Mutations in a minibinder designed against a Bacillus cereus group restriction endonuclease

Target, a restriction endonuclease from the Bacillus cereus group: MDRYQFEEFVAQLFQNMGYKTEVTSSSGDYGIDVIARRKGLNIGIQAKRYSDKVPNKAVQEVIAGIAFYNLGRGLVITNNYYTKQAQNQAKSTNVLLWDRDILQQKLREVYGDMKNLDKRE

Starting binder: MSKAERREIVRRLLRAARRARTRRERIRFIAVAMGWLFLMMADGDEDGEDLDEEAEAVLEAMRRARRRRQ

Modelled complex:
Amino acid sequence: MDRYQFEEFVAQLFQNMGYKTEVTSSSGDYGIDVIARRKGLNIGIQAKRYSDKVPNKAVQEVIAGIAFYNLGRGLVITNNYYTKQAQNQAKSTNVLLWDRDILQQKLREVYGDMKNLDKRE
Amino acid sequence: MSKAERREIVRRLLRAARRARTRRERIRFIAVAMGWLFLMMADGDEDGEDLDEEAEAVLEAMRRARRRRQ
């Protein structure tokens, strides 16, 4: 499963949370892969599928991308973990980091909701 | 969580997608199944053969659910 499929998954996850989403250019322009929009809150999302720990460069790219798209918040999502430098850099910015553990927690929450909706006797 | 439990979650999501009354619900169930596959691949707990079959099923289901007119 490739990075474009990971971006699609991220877009659908945020749709489940009540956002309208769009996937940006596949060229990776301006460091934002998915834009999630709702009333009063627009998030620029960079989706990093598993390869290695995500470095602080990802945080820097998202900072630039949210400025370019005029978005109020940034988010990096990975099925891996972040370097210490990335974690430290994100603390002083409008960029949140979701690692593998947070992603798994979000999937458990969404699966639990969907399981309840599909429950039949 | 065991790998058998994770695979069962994916299968249940695909069944729910087939029963969904709208295309949007179908895509939502399949997308969550994709998310679980991404986590299972990152863990390195799985035999590659089983994940390949489930990944193919999820990808085919998503392709069919997103079908567009040309």

All structures here are computed models, and the effects on binding are estimates that no experiment has tested.

The first design combines S2->T and L59->R, and it ranks level with the starting binder, which remains the parent sequence. Binder position 2 lies in a loop and makes no lasting contact in either form. In helix 3, L59 rests against target M1 and Q5, which the arginine only grazes, so this hydrophobic contact appears dispensable.

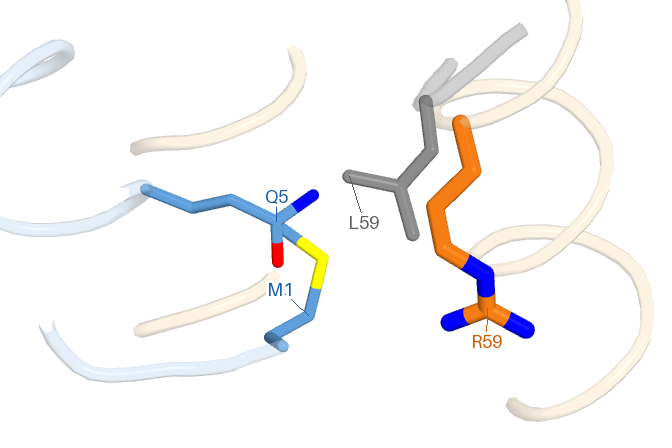
L59->R beside target M1 and Q5, with the old side chain in gray, the new one in orange and target residues in blue. In every panel, a dashed line is a polar contact in that particular model; some don't hold up in repeat predictions, and the text doesn't count them.

R12->I with A31->K is predicted to destabilize the complex severely, and the model cannot place the binder reliably. In the parent sequence, R12 of helix 1 lies near the like-charged target K115, and A31 of helix 2 touches target Q12. Burying a lysine beside the target helix could be costly, but the two effects cannot be separated.

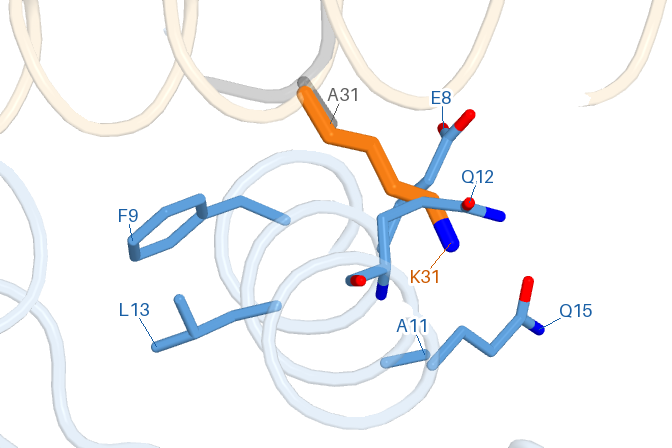
A31->K overlaid on the parent pose, with target E8, F9, Q12 and L13.

A design with R28->P, F38->M and L59->M ranks worse. Proline gives up the hydrogen bond from R28 to target N16 and may strain helix 2. M38 keeps contact with target M1, F6 and N79, but lacks the packing against Q5 and the backbone hydrogen bond to N79 seen with F38. M59 preserves the leucine's contacts, making the helix 2 mutations the likelier causes.

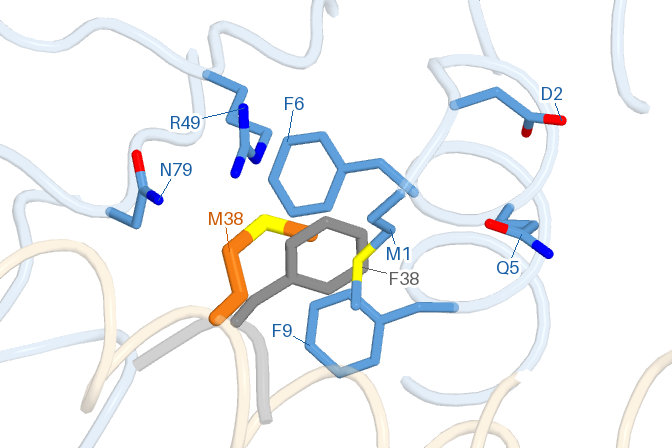
F38->M among target M1, Q5, F6, F9 and N79.

Pairing F38->I with L59->I gives a predicted loss. I38 reaches target F9, but the Q5 contact and the N79 hydrogen bond again disappear. Binder residues 37, 41 and 59 all lose touch with target M1. A branched aliphatic side chain may fill the space beside target F6 less well than a flat ring.

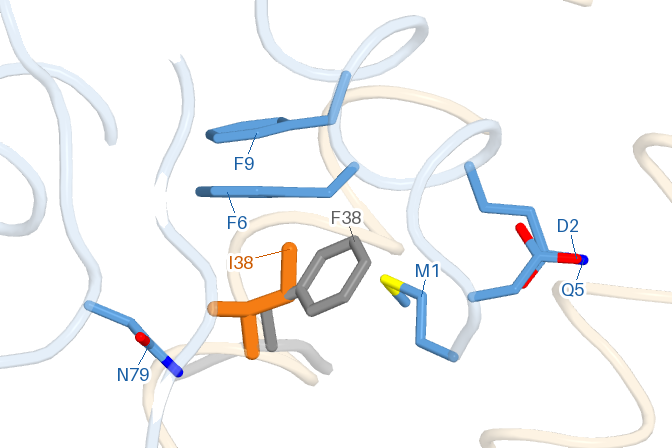
F38->I among target M1, Q5, F6, F9 and N79.

L39->I and R66->G together are predicted to be harmless, though they bring no gain and are not kept. In helix 2, residue 39 still lies against target L103 and Q104, and it exchanges L107 for R100. Glycine removes the salt bridge from helix 3 to target E8, suggesting that this ion pair is not essential.

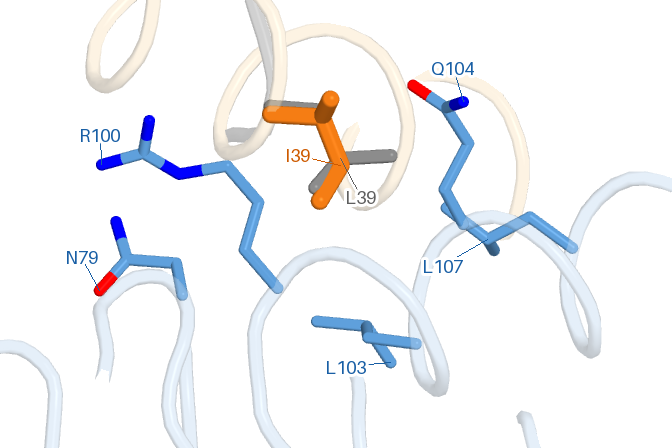
L39->I beside target R100, L103, Q104 and L107.

The I9->H, L59->Y design scores below the parent sequence. Histidine still meets target Y111 from helix 1, but is more polar than isoleucine and may suit that aromatic surface less well. Y59 retains only target Q5, and binder M34 also loses its contact with target M1. Binder R6 comes close to target R100, a potentially repulsive pairing.

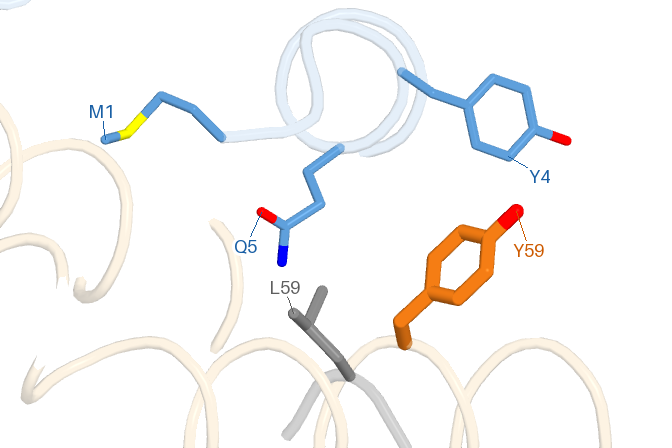
L59->Y near target M1, Y4 and Q5.

Combining M1->Y, F38->Q and R66->K is predicted to be harmful. The binder's first residue only brushes the target in either form, and K66 fails to maintain the salt bridge to target E8. Q38 keeps target M1 and F6 but loses Q5 and N79. Since removing R66 was tolerated earlier, the polar amide in a largely hydrophobic site is the more plausible cause.

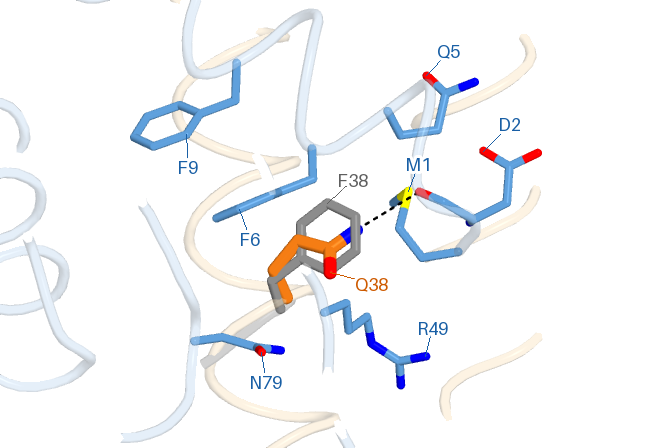
F38->Q among target M1, Q5, F6, F9 and N79.

With I9->Q and L37->N, the binder ranks worse, and its position on the target becomes uncertain. In the parent sequence, I9 contacts target Y111 and L37 contacts target M1. Both mutations replace a hydrocarbon with an amide, which probably makes these surfaces harder to bury.

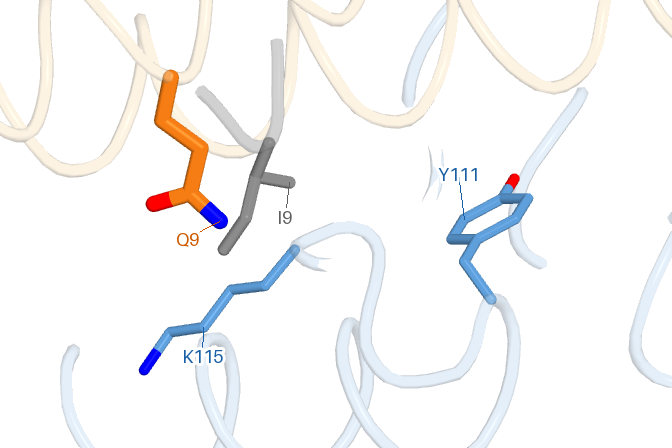
I9->Q near target Y111 and K115.

R28->L with G35->E produces a large predicted loss and no dependable binding mode. Leucine cannot reproduce the hydrogen bond from R28 to target N16. G35, midway along helix 2, sits just off target F9 and L107, where a glutamate would plausibly add both crowding and a buried charge.

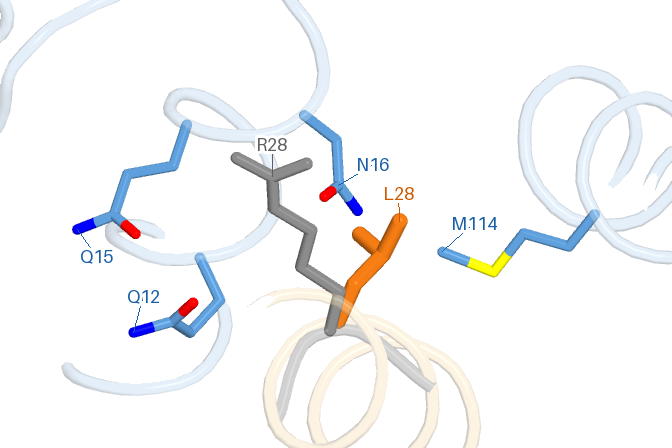
R28->L overlaid on the parent pose, with target Q12, Q15, N16 and M114.

The design carrying F29->Y and A31->M scores about the same as the parent sequence and is not adopted. Y29 maintains the contact with target M114. M31 extends beyond target Q12 to F9 and L13, so there appears to be room here for a larger nonpolar side chain.

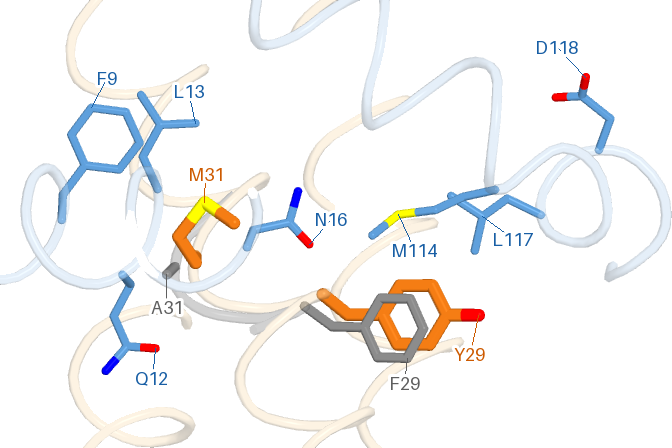
A31->M and F29->Y with target F9, Q12, L13 and M114.

R28->K and G35->V together score far below the parent sequence, again without a reliable placement. Lysine preserves the charge that R28 presents near target N16, whereas valine adds bulk facing target F9 and L107. Glycine may be what lets helix 2 approach closely, although both of its replacements come with a mutation at position 28.

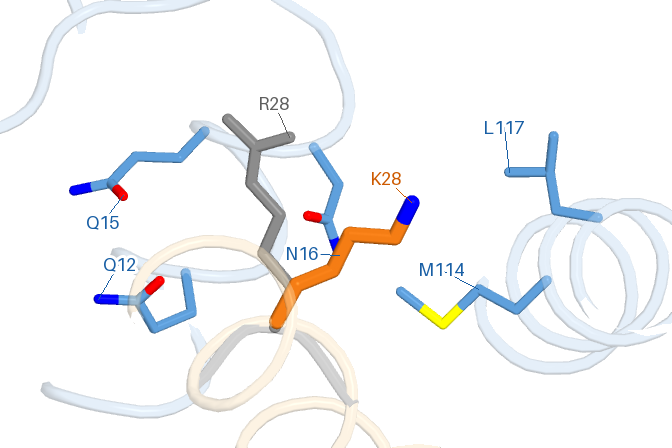
R28->K overlaid on the parent pose, with target Q12, Q15, N16 and M114.

The combination R12->K, F38->L and M41->S is predicted to destabilize the complex, and the modeled arrangement is too uncertain to yield contacts. K12 conserves a positive charge, but leucine removes the ring beside target F6 and serine shortens a side chain that touches target M1. The result is consistent with the other replacements of F38.

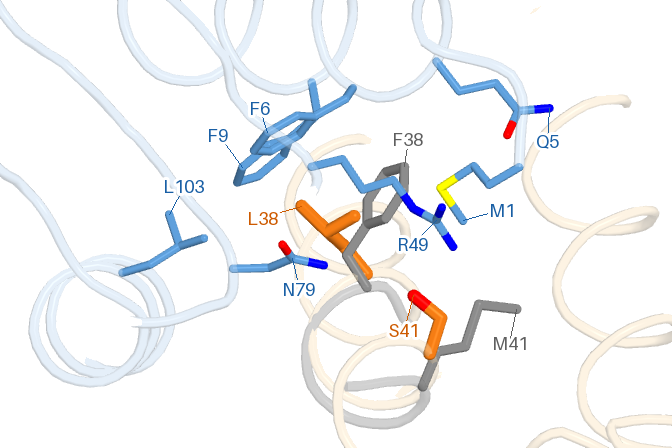
F38->L and M41->S with target M1, Q5, F6, R49 and N79.

R12->K, R28->K and A42->V leave the ranking essentially unchanged and are not retained. K12 grazes target Y111, K28 loses the hydrogen bond to target N16, and V42 keeps the alanine's contact with target N79. Binder L39 gains packing and a backbone hydrogen bond with target R100. Tolerance of both lysines points to G35->V, and to F38->L or M41->S, as the causes of the two preceding losses.

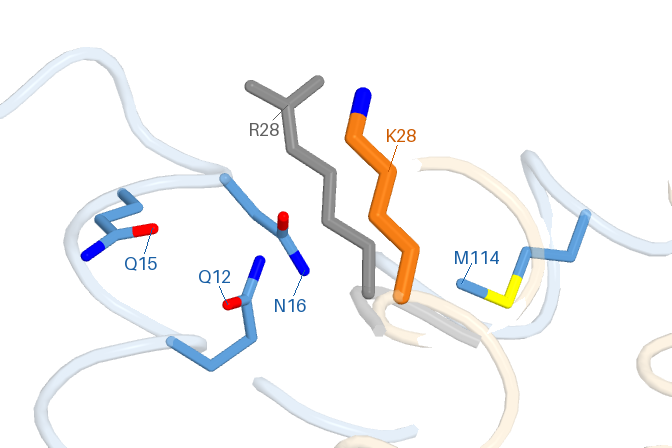
R28->K near target Q12, Q15, N16 and M114.

M41->Y with D43->S is predicted to be neutral, so the parent sequence stands. Y41 leaves target M1 and makes only glancing contact with target R100, while serine abolishes the salt bridge from D43 to R100. Binder L39 again packs and hydrogen-bonds with that arginine, which may compensate.

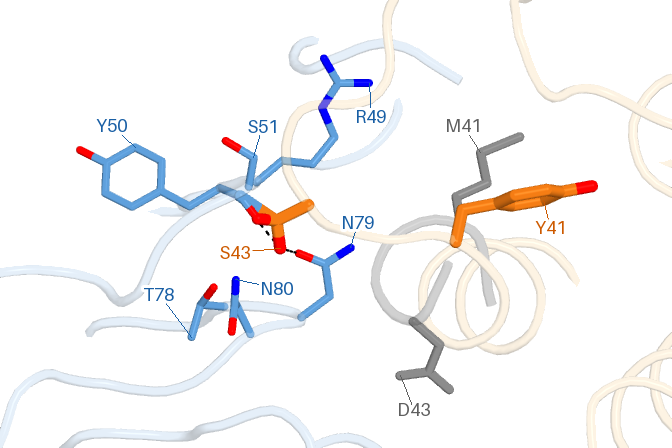
D43->S and M41->Y, with the old binder overlaid on the new pose, near target R49, Y50 and N79.

The R28->F, D43->H design ranks better and becomes the parent sequence. F28 exchanges the hydrogen bond to target N16 for packing across Q12, N16 and V110, and H43 lies against target R100 in place of the salt bridge. In helix 1, R12 gains a hydrogen bond to target Y111 and L13 reaches target M114. An aromatic ring may cover this partly nonpolar surface better than arginine, though neither mutation is examined alone.

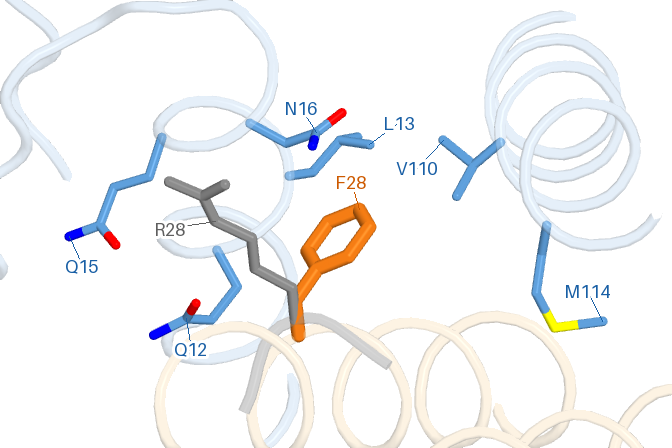
R28->F with target Q12, N16, V110 and M114.

Introducing I9->Y, F28->T and A55->G into this sequence is predicted to be very harmful. T28 loses target Q12, N16 and V110 and touches Y111 instead, while Y9 moves from Y111 to target M114 and L117. G55 drops the contact with target M1 and may loosen helix 3. A new salt bridge from binder R12 to target D118 does not offset these changes.

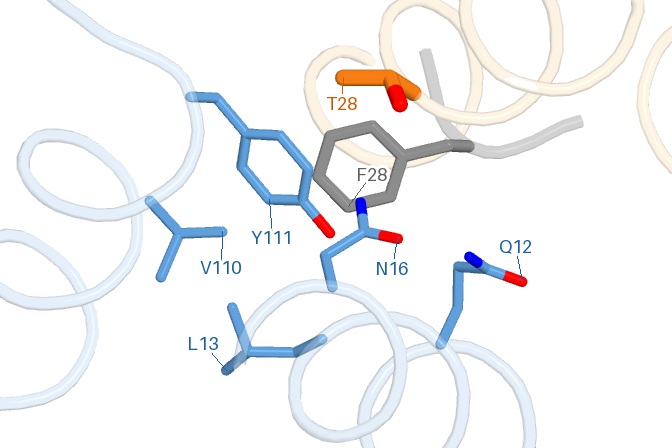
F28->T with target Q12, N16, V110 and Y111.

A31->Y, L39->E and R66->H together rank much worse, and no trustworthy complex emerges. The parent L39 lies against target R100, L103, Q104 and L107, so glutamate would bring a charge up to two leucines. That is a plausible cause, but the tyrosine near target Q12 and the loss of R66, which pairs with target E8, may contribute.

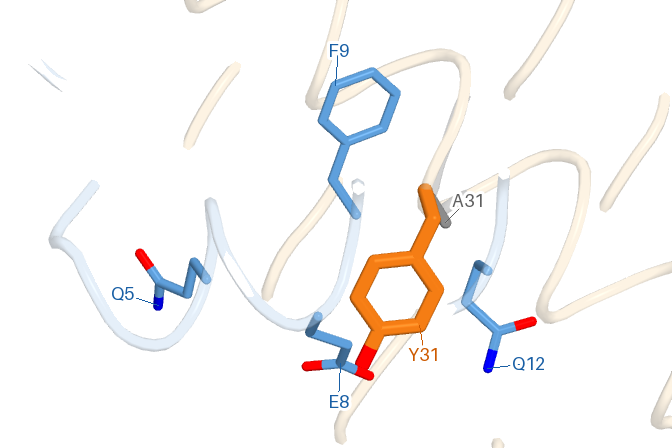
A31->Y overlaid on the parent pose, with target Q5, E8, F9 and Q12.

L39->V with M40->F yields a predicted gain, and both mutations enter the parent sequence. The shorter valine gives up target L107 but keeps R100, L103 and Q104, along with the backbone hydrogen bond to R100. M40 only skims that arginine, and F40 makes no persistent target contact. Binder R6 no longer sits near the like-charged R100, but binder R12 loses its hydrogen bond to target Y111, so the contacts do not clearly explain the gain.

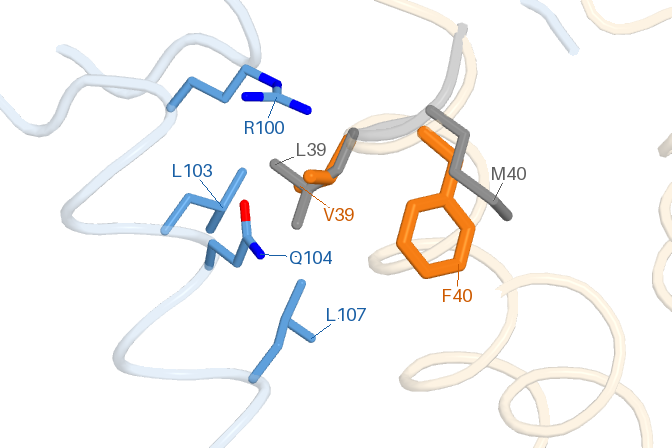
L39->V and M40->F with target R100, L103, Q104 and L107.

The set A31->F, V32->A and M41->E is predicted to stabilize the complex and is carried forward. F31 adds target E8 and F9 to the alanine's contact with Q12. Residue 32 shifts from target V110 to Y111, which binder F28 now also touches, while binder I9 moves from Y111 to target M114. M41 has no stable contact in the parent sequence, whereas E41 forms a salt bridge with target R49 and a hydrogen bond with N79. Aromatic packing and charge pairing may both help, but their shares are unresolved.

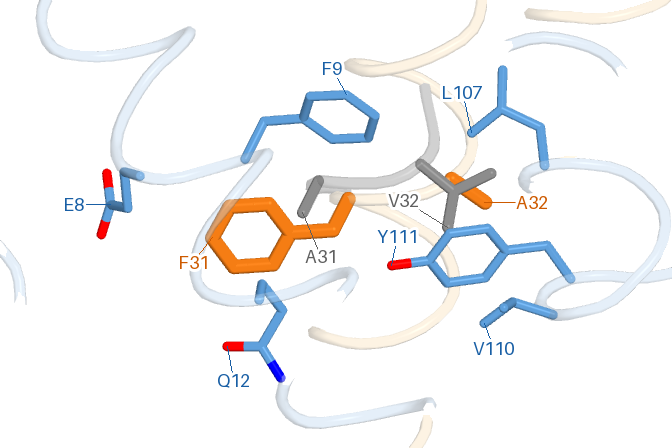
A31->F and V32->A with target E8, F9, Q12, V110 and Y111.

This last design is the best overall, ranking far above the starting binder with a confidently modeled interface. It carries R28->F, A31->F, V32->A, L39->V, M40->F, M41->E and D43->H.

Final binder: MSKAERREIVRRLLRAARRARTRRERIFFIFAAMGWLFVFEAHGDEDGEDLDEEAEAVLEAMRRARRRRQ

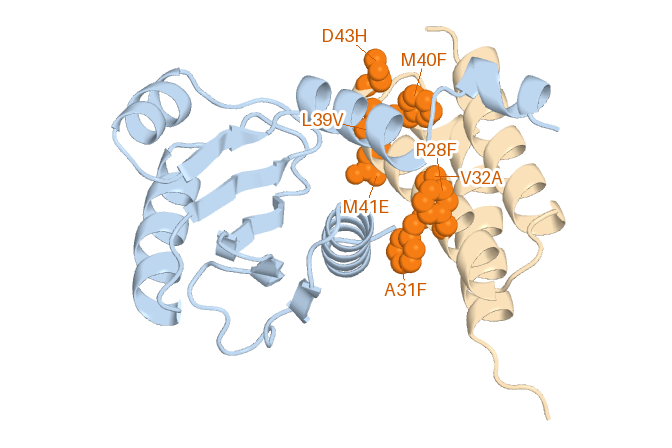
The final complex, with the target in pale blue, the binder in pale orange and side chains that differ from the start as orange spheres.

For this target, the predictions favor a largely hydrophobic face on binder helix 2, with the caveat that mutations were always evaluated in groups. The most consistent preference is for F38, which contacts target M1, Q5, F6, F9 and R49 and hydrogen-bonds to N79 through the backbone; every design replacing it ranks worse. Phenylalanine is also favored at position 28, against target N16 and Y111, and at position 31, against E8, F9 and Q12, with a small A32 alongside. Position 39 suits an aliphatic side chain near target L103, and L37 covers target M1. W36, never varied, lies against target Q104, L107 and R108.

Around this core, the models favor an acidic residue at binder position 41 for target R49 and N79, and aliphatic I9 and L13 for the target's M114 and L117 patch. Binder R12 pairs with target D118 and binder R66 with target E8, although each can be replaced without a predicted loss in at least one design. The changes to avoid, on these predictions, are any side chain at binder position 35, loss of the ring at 38, polar residues at 9 and 37, and charges at 31 and 39.